# Antibody variants against intestinal fatty acid-binding protein

Target, intestinal fatty acid-binding protein: MAFDGAWKIDRNENYDKFMEKMGINVVKRKLAAHDNLKLIITQEGNKFTVKESSTFRNIEIVFELGVTFNYSLADGTELTGNWNLEGNKLVGKFQRVDNGKELNTVREIIGDEMVQTYVYEGVEAKRIFKKN

Starting antibody Fv, numbered sequentially along each chain (H: marks heavy-chain residues, L: light-chain residues, and target residues have no prefix): VH: QITLKESGPTLVKPTQTLTLTCTVSGFSVANDAVHWIRQPPGKALEWLGVIFYYDYKHYNAAFMSRLTITKDNSKNQVVLTMNNMDPVDTATYYCARSTSIYLAQDYWGQGTLVTVSS VL: DIQMTQSPSSLSASVGDRVTITCKASQDIGKDLAWYQQKPGKAPKLLIYDASKRATGVPDRFSGSGYGTDFTFTISSLQPEDIATYFCQQVWDTPFTFGQGTKLEIK

The predicted pose of the binder on its target:
């Protein structure tokens, strides 16, 4: 499956401004800038298993395409929403539980990289992963 | 069963260096943050500094020239060093834990009163 | 430095009363506000974090609310054991400053 594998964060684009818009404090933003995030993704039909490993936590997330679930960001922000496949893109549509505002995200394979784009309140950021 | 305990001298002369050790149990200083906070008698709490998992440190600018926080992961200890003590530095000194997620201090040591006088 | 201003500095209330304490930040701190209880001779105890979340083991009568600059701490029905000084703290940016405290007494 196209997203399967072990992925390691390579670089971020505009991530500090995205986190600032999300209301994440400067100390947490500096900690996140030093984080060495790794993802292990396995897809079996409509079911995804994502193992996240970072300095903040090690967690396993299991979701099915189109099925709403809850997810906590590393800063403690609670989200509710789902993932769907739209062509070659894994499209996440989420809302923050605390204020109802939308956080939209897309995972896409571009060359040998997985690019995750985030949009929140008009601010766009990217996190780019390379296969490990 | 998370505990923190401050140890060190309770009486220090003006100009001397204070060294306090925070010994922790029930969590690892390699993973969670330790803050130092003080409280002068009858006054508000004053935040001094923090040390995080990758030795990332922040000091209160008012103390930055004379304050050092270090840690020893193998001993599960955090050390506060404050140079050039003055009678106005008389306070109860606390060490306290936070996670990297919440930053609020969820577990505190009992505190140690440090008196600075001739 | 971010200044935290608590109101009132002291108050006296009866058992069963609803008690409200406010904290104002000198700048927008989002939800990064904590409330502590301190009894005489003891270390502070965390009650509320992220402005509104109760710490583990904290009774339901304690609650918090607010976002940005204006924050409220409430004891819904005052109990005798709630005699203490209460502090707010911002954890938005260093130094993580505390309010001056509110001394709560029972009539």
């Amino acid at each position: 499956m196209a997203f399967d594998g072990a992925w390691k964060i390579d670089r971020n684009e505009n991530y500090d401004k995205f986190m600032e818009k999300m209301g994440i404090n400067v100390v947490k933003r500096k900690l996140a800038a030093h984080d060495n995030l790794k993802l292990i993704i396995t897809q079996e039909g409509n079911k995804f298993t994502v193992k996240e490993s970072s300095t903040f936590r090690n967690i396993e997330i299991v979701f099915e395409l189109g099925v709403t679930f809850n997810y906590s960001l590393a800063d403690g922000t609670e989200l509710t929403g789902n993932w769907n496949l739209e062509g070659n893109k894994l499209v996440g549509k989420f809302q923050r539980v605390d204020n109802g505002k939308e956080l939209n995200t897309v995972r896409e394979i571009i060359g040998d990289e997985m690019v995750q784009t985030y949009v929140y309140e008009g601010v766009e950021a990217k996190r780019i992963f390379k296969k490990n | 069963q998370i505990t923190l305990k401050e140890s060190g001298p309770t009486l220090v002369k003006p100009t001397q260096t204070l060294t306090l050790t925070c010994t922790v149990s029930g969590f690892s200083v390699a993973n969670d943050a330790v803050h130092w906070i003080r409280q002068p008698p009858g006054k508000a709490l004053e935040w001094l500094g923090v040390i995080f998992y990758y030795d990332y440190k922040h000091y209160n600018a008012a103390f930055m020239s004379r304050l050092t926080i270090t840690k020893d992961n193998s001993k599960n200890q955090v050390v506060l060093t404050m140079n050039n003590m003055d009678p106005v530095d008389t306070a109860t000194y606390y060490c306290a834990r936070s996670t990297s997620i919440y930053l609020a201090q969820d577990y505190w040591g009992q505190g140690t009163l440090v008196t600075v006088s001739s | 430095d971010i200044q935290m201003t608590q109101s009132p500095s002291s108050l006296s209330a009866s058992v069963g009363d609803r008690v409200t304490i406010t904290c104002k930040a000198s700048q927008d701190i989002g939800k990064d506000l904590a409330w502590y209880q301190q009894k005489p001779g003891k270390a502070p105890k965390l009650l509320i974090y992220d402005a509104s979340k109760r710490a583990t083991g904290v009774p339901d009568r304690f609650s918090g609310s607010g976002y940005g600059t204006d924050f409220t701490f409430t004891i819904s029905s005052l109990q005798p054991e709630d005699i203490a000084t209460y502090f707010c703290q911002q954890v938005w940016d260093t130094p993580f400053t505390f309010g001056q405290g509110t001394k709560l007494e029972i009539k």

Every structure and binding outcome here comes from computation, and none has been measured.

## Variant 1

L:D32, in CDR-L1, hydrogen-bonds to the target's N25. What does L:D32L do?

Result: Predicted binding is weaker, and the starting antibody remains the working design. The complex cannot be modelled reliably, but leucine's side chain cannot hydrogen-bond, so losing the link to N25 is a likely cause.

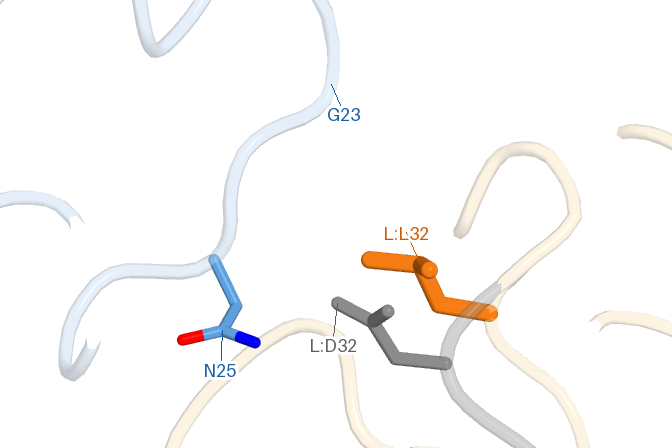
L:D32L near G23 and N25, with the old side chain gray, the new one orange and target residues blue. Throughout, dashed lines are the polar contacts of just the one model drawn; some don't hold up in repeat predictions, and the text doesn't count them.

## Variant 2

L:D32 bonds to N25, while L:F96 in CDR-L3 rests against V27. How does L:D32S + L:F96L fare?

Result: The pair weakens predicted binding and leaves the antibody's placement uncertain. Serine may be too short to reach N25, and leucine may cover less of V27, but their effects cannot be separated.

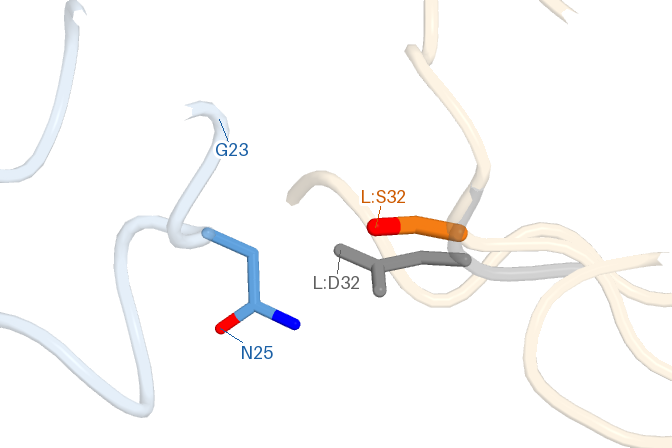
L:D32S beside the target's G23 and N25.

## Variant 3

H:Y56 in CDR-H2 lies against K30, and H:S100 in CDR-H3 against F56. What follows from H:Y56I + H:S100A?

Result: Predicted binding is stronger, and this becomes the working design. H:I56 meets L31 and H34 instead of K30, while H:A100 stays against F56. Isoleucine may suit the nonpolar L31, and alanine may sit beside an aromatic ring more comfortably than polar serine. Either mutation could be responsible.

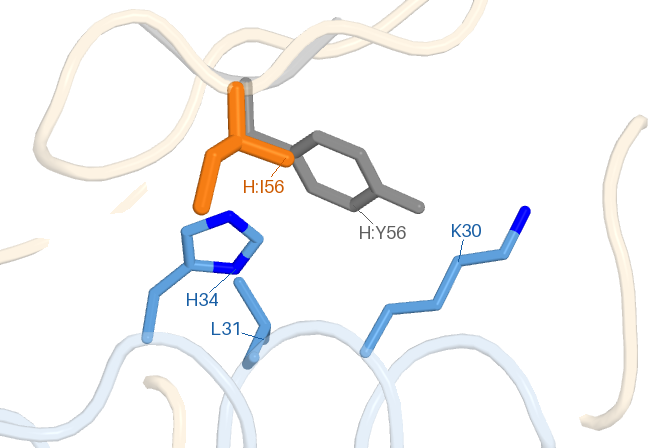
H:Y56I with the target's K30, L31 and H34.

## Variant 4

In the working design, H:Y54 of CDR-H2 hydrogen-bonds to N36. What happens with H:Y54R?

Result: Predicted binding is about the same, so tyrosine stays. Arginine lies against N36 and bonds to both it and the H34 backbone, while H:H58 gains contact with K30. The added contacts may only repay the cost of immobilizing a flexible, charged side chain.

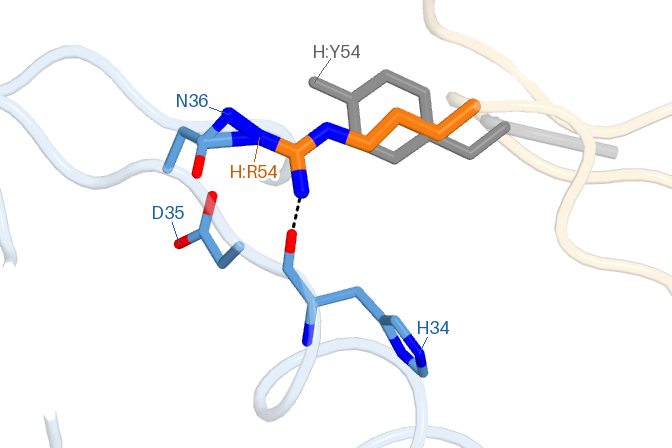
H:Y54R with the target's H34, D35 and N36.

## Variant 5

H:F52 in CDR-H2 covers V27 and L31 on a target helix, and L:F96 also meets V27. What is the effect of H:F52N + L:F96Y?

Result: Predicted binding is far weaker, and no dependable arrangement of the complex emerges. Both mutations bring polar groups to a hydrophobic patch, which probably disfavors them, though neither is tested alone.

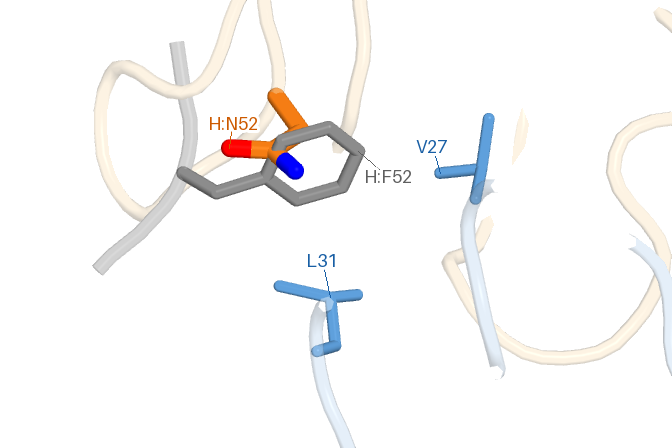
H:F52N beside the target's V27 and L31.

## Variant 6

H:Y53 in CDR-H2 touches L31 and T55 and hydrogen-bonds to the L31 backbone. How does H:Y53L compare?

Result: The mutation strengthens predicted binding and joins the working design. Leucine keeps only the T55 contact, and neighboring H:Y54 trades its bond to N36 for contact with T55. The loop may settle better around T55, but the contacts alone do not explain the gain.

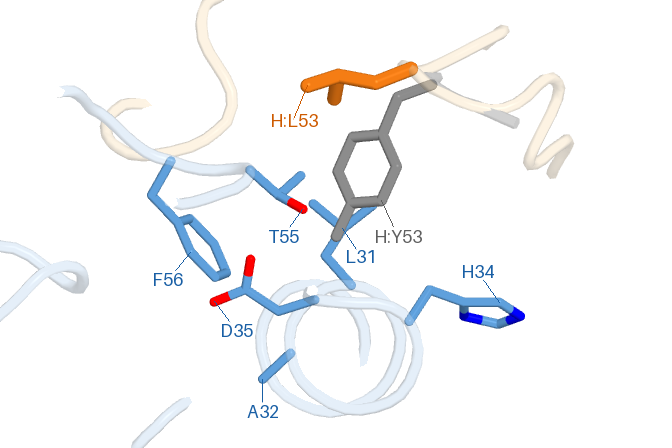
H:Y53L among the target's L31, H34, T55 and F56.

## Variant 7

L:D93 in CDR-L3 sits against V26. What comes of L:D93P?

Result: Predicted binding is much weaker. The antibody sits differently on the target, and proline finds no lasting partner there. Its ring restricts the backbone and removes an amide hydrogen, which may distort the loop facing V26.

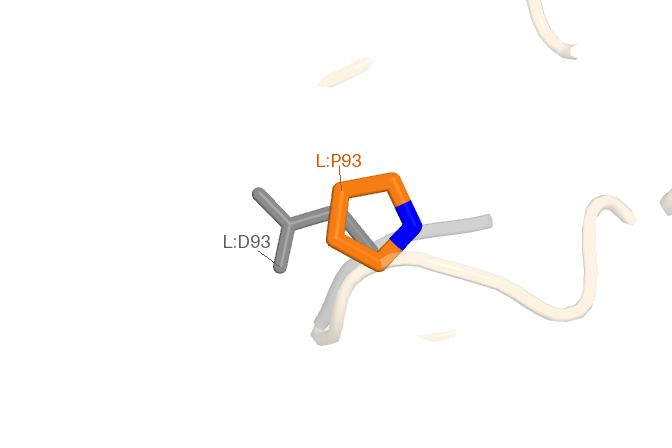
L:D93P, with the earlier antibody superimposed on the new pose and no target residue within drawing range.

## Variant 8

H:A100 touches F56, and L:D93 touches V26. What does H:A100L + L:D93G do?

Result: This pair makes predicted binding far weaker. Leucine reaches L31 as well as F56, and H:H58 meets V27, but glycine lets go of V26 and H:I101 loses F56. Leucine may crowd its neighbor, or glycine may loosen CDR-L3. As in variant 7, losing the V26 contact accompanies a large decline.

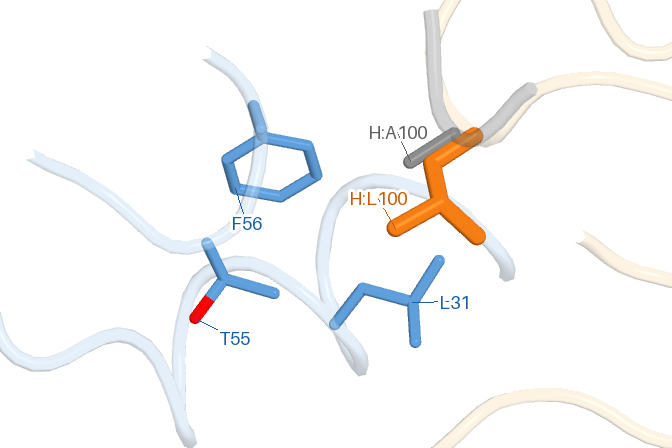
H:A100L with the target's L31, T55 and F56.

## Variant 9

L:D32 bonds to N25, and L:F96 leans on V27. How do the larger side chains of L:D32Y + L:F96W fare?

Result: Predicted binding is much weaker, with a complex too uncertain for contacts to be read. Either ring may be too bulky for the space around N25 and V27, and the aspartate's hydrogen bond is given up too.

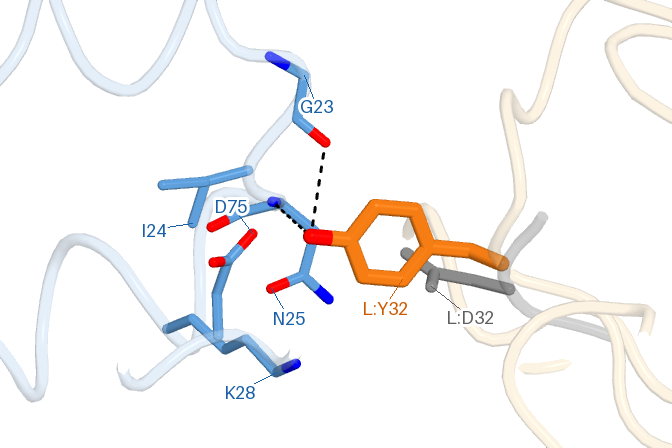
L:D32Y with the target's G23, I24, N25, K28 and D75.

## Variant 10

H:Y54 now rests on T55, while L:T94 in CDR-L3 only grazes V27. What happens with H:Y54L + L:T94V?

Result: Predicted binding is essentially unchanged, and neither mutation is kept. Leucine just brushes H34 and T55, and valine remains at the fringe of V27. Together with variant 4, this suggests that H:54 tolerates quite different side chains.

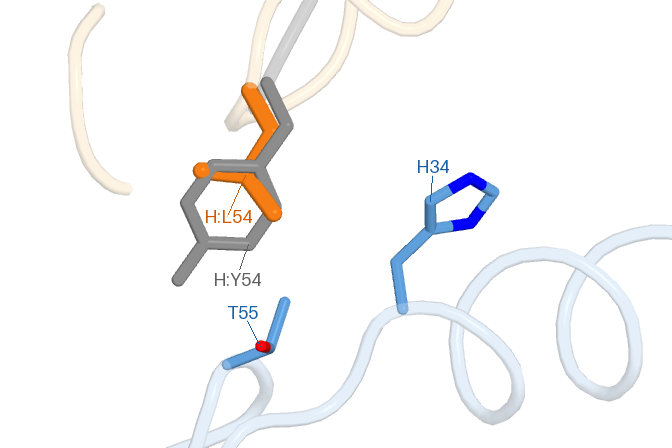
H:Y54L beside the target's H34 and T55.

## Variant 11

H:A100 meets F56, and L:W92 in CDR-L3 spreads across G23, I24 and N25. What follows from H:A100W + L:W92I?

Result: Far weaker binding is predicted, and the antibody cannot be placed with confidence. Tryptophan may overfill the space beside F56, while isoleucine offers the target loop less surface. Either could contribute.

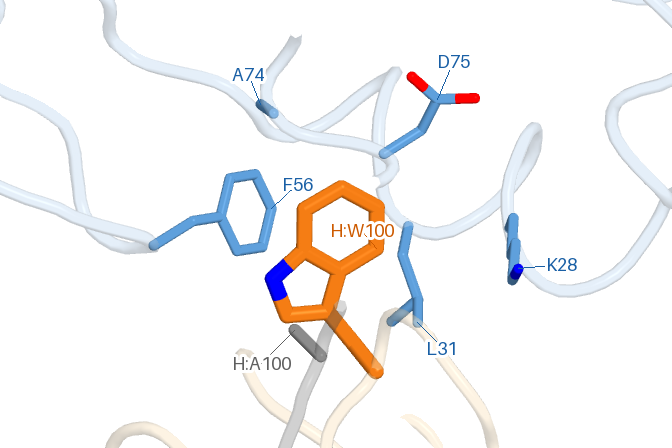
H:A100W among the target's K28, L31, F56, A74 and D75.

## Variant 12

L:W92 covers the target loop from G23 to N25. What does L:W92T do alone?

Result: It weakens predicted binding. Threonine makes only glancing contact with N25, V26 and V27, although H:I101 picks up A74. Lost coverage of the loop may matter, but so may threonine's branching close to the backbone.

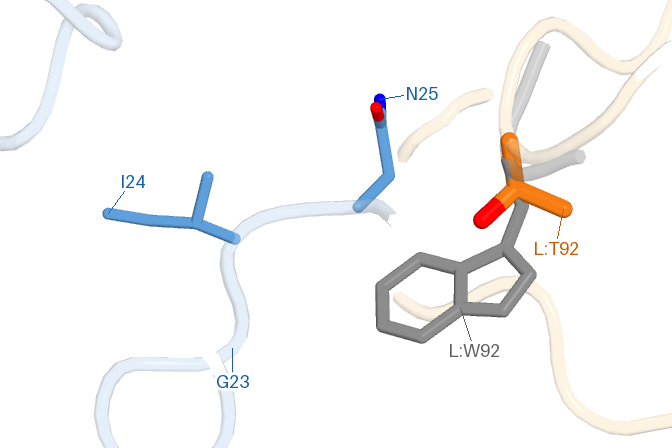
L:W92T beside the target's G23, I24 and N25.

## Variant 13

With L:D32 bonded to N25 and L:F96 against V27, what is the effect of L:D32G + L:F96L?

Result: Predicted binding becomes far weaker. Glycine has no consistent partner, leucine hardly reaches V27, and H:I101 loses F56. A new salt bridge from L:D93 to K30 does not compensate. The likely cause is a looser hold on N25 and V27.

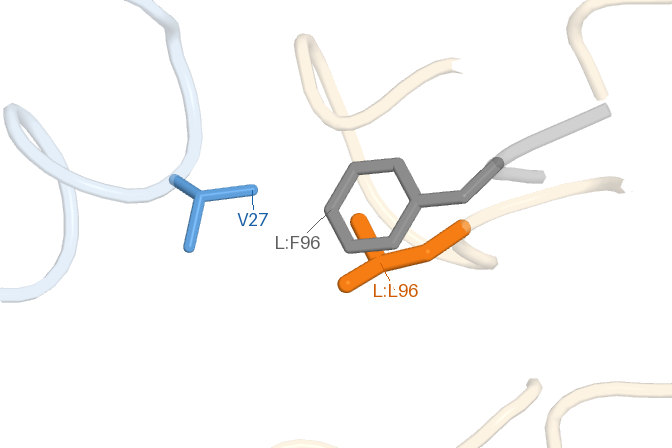
L:F96L next to the target's V27.

## Variant 14

H:I56 touches L31 and H34, and L:W92 lies over G23, I24 and N25. How does H:I56R + L:W92G compare?

Result: Predicted binding holds about level, and the working design is retained. Arginine keeps H34, while glycine only skims N25, V26 and V27. Given variant 12, the contacts do not explain this. Arginine may offset a loss, or glycine may allow a loop shape that threonine does not.

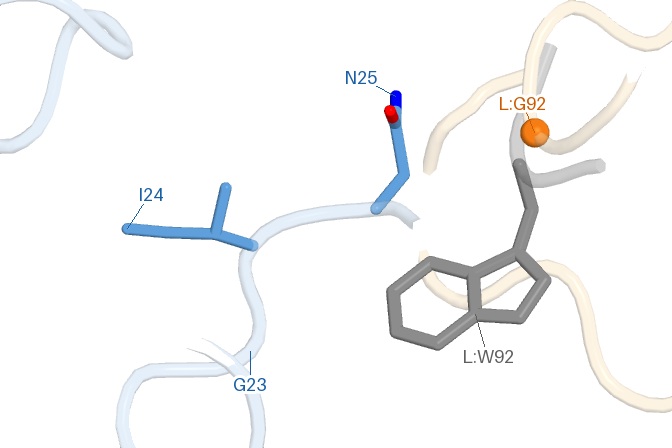
L:W92G with the target's G23, I24 and N25.

## Variant 15

H:F52 covers V27 and L31, and H:L103 in CDR-H3 presses against V27 and K28. What comes of H:F52V + H:L103Q?

Result: Weaker binding is predicted. Valine scarcely reaches V27 and L31, while glutamine keeps V27 and hydrogen-bonds to N25. Elsewhere, H:I56 trades L31 for K30, H:L53 loses T55 and H:I101 loses F56, as L:W92 gains E20 and L:F96 gains V26. Thinner hydrophobic cover on the helix plausibly outweighs the new bond.

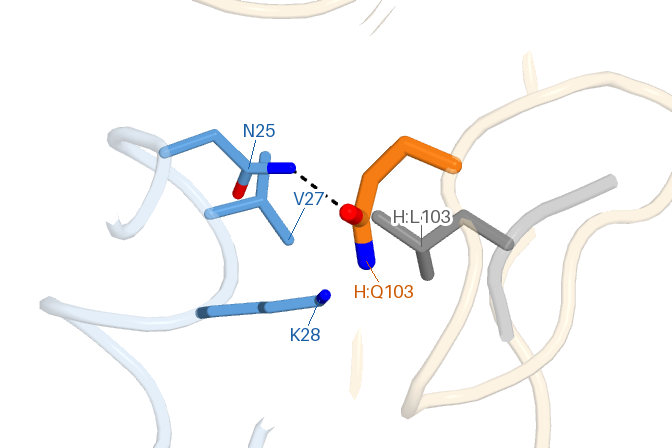
H:L103Q with the target's N25, V27 and K28.

## Variant 16

In CDR-H2, H:I56 contacts L31 and H34, and H:H58 contacts K30. What does H:I56Y + H:H58L do?

Result: Predicted binding is stronger, and both mutations enter the working design. The restored tyrosine keeps L31 and H34 and adds a hydrogen bond to H34, while leucine joins the nonpolar side chains around V27. Either could help, and tyrosine's return cautions against crediting isoleucine for variant 3.

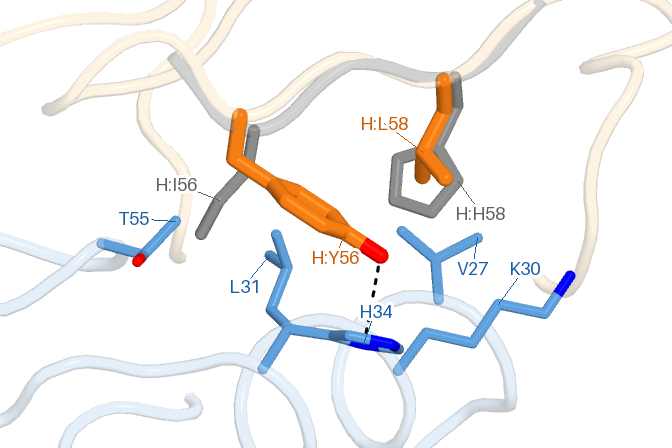
H:I56Y + H:H58L near V27, K30, L31, H34 and T55, with the earlier antibody superimposed on the new pose.

## Variant 17

H:L53 touches T55, and H:I101 in CDR-H3 hydrogen-bonds through its backbone to K28. What happens with H:L53K + H:I101R?

Result: The pair gives stronger predicted binding and is carried forward. Lysine lies along S54 and T55, bonding to the S54 backbone and to N58. Arginine keeps the K28 bond, extends across F56, R57 and A74, and bonds to S72 and the backbones of L73 and A74. H:A100 also gains T55. Long side chains with polar tips seem to suit this region, despite the like charge of nearby R57, though neither mutation is tested alone.

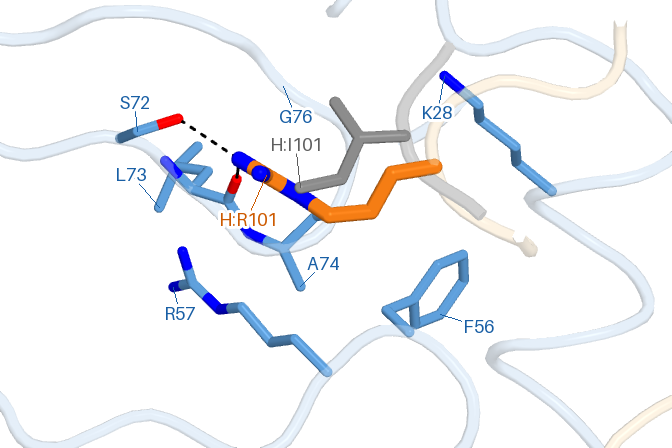
H:I101R among the target's K28, F56, R57, S72, L73 and A74.

## What does this target want from a binder?

The best design overall is variant 17: VH: QITLKESGPTLVKPTQTLTLTCTVSGFSVANDAVHWIRQPPGKALEWLGVIFKYDYKLYNAAFMSRLTITKDNSKNQVVLTMNNMDPVDTATYYCARSTARYLAQDYWGQGTLVTVSS VL: DIQMTQSPSSLSASVGDRVTITCKASQDIGKDLAWYQQKPGKAPKLLIYDASKRATGVPDRFSGSGYGTDFTFTISSLQPEDIATYFCQQVWDTPFTFGQGTKLEIK

It differs from the start by H:Y53K + H:H58L + H:S100A + H:I101R. Its predicted binding is far stronger, and its interface is modelled with confidence.

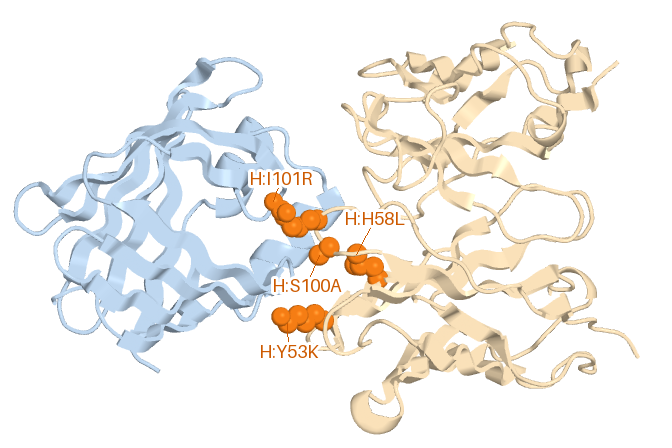
The whole final complex, with the target pale blue, the antibody pale orange and side chains that differ from the start as orange spheres.

The predictions favor hydrophobic cover for the helix bearing V27 and L31, supplied by H:F52, H:Y56, H:L58, H:L103 and L:F96. Beside it, they favor aspartate at L:32 to hydrogen-bond with N25, and aspartate at L:93 against V26. Tryptophan at L:92 is preferred to threonine, although glycine is tolerated alongside H:I56R.

Around T55 and F56, the favored combination is a small alanine at H:100 with long hydrogen-bond donors, lysine at H:53 and arginine at H:101, that reach the target's backbone. H:54 appears more permissive.

The predictions argue against replacing L:D32 or putting proline at L:93. On the evidence of paired mutations only, they also discourage glycine at L:93, bulk at H:100, glutamine at H:103, and exchanging either H:F52 or L:F96.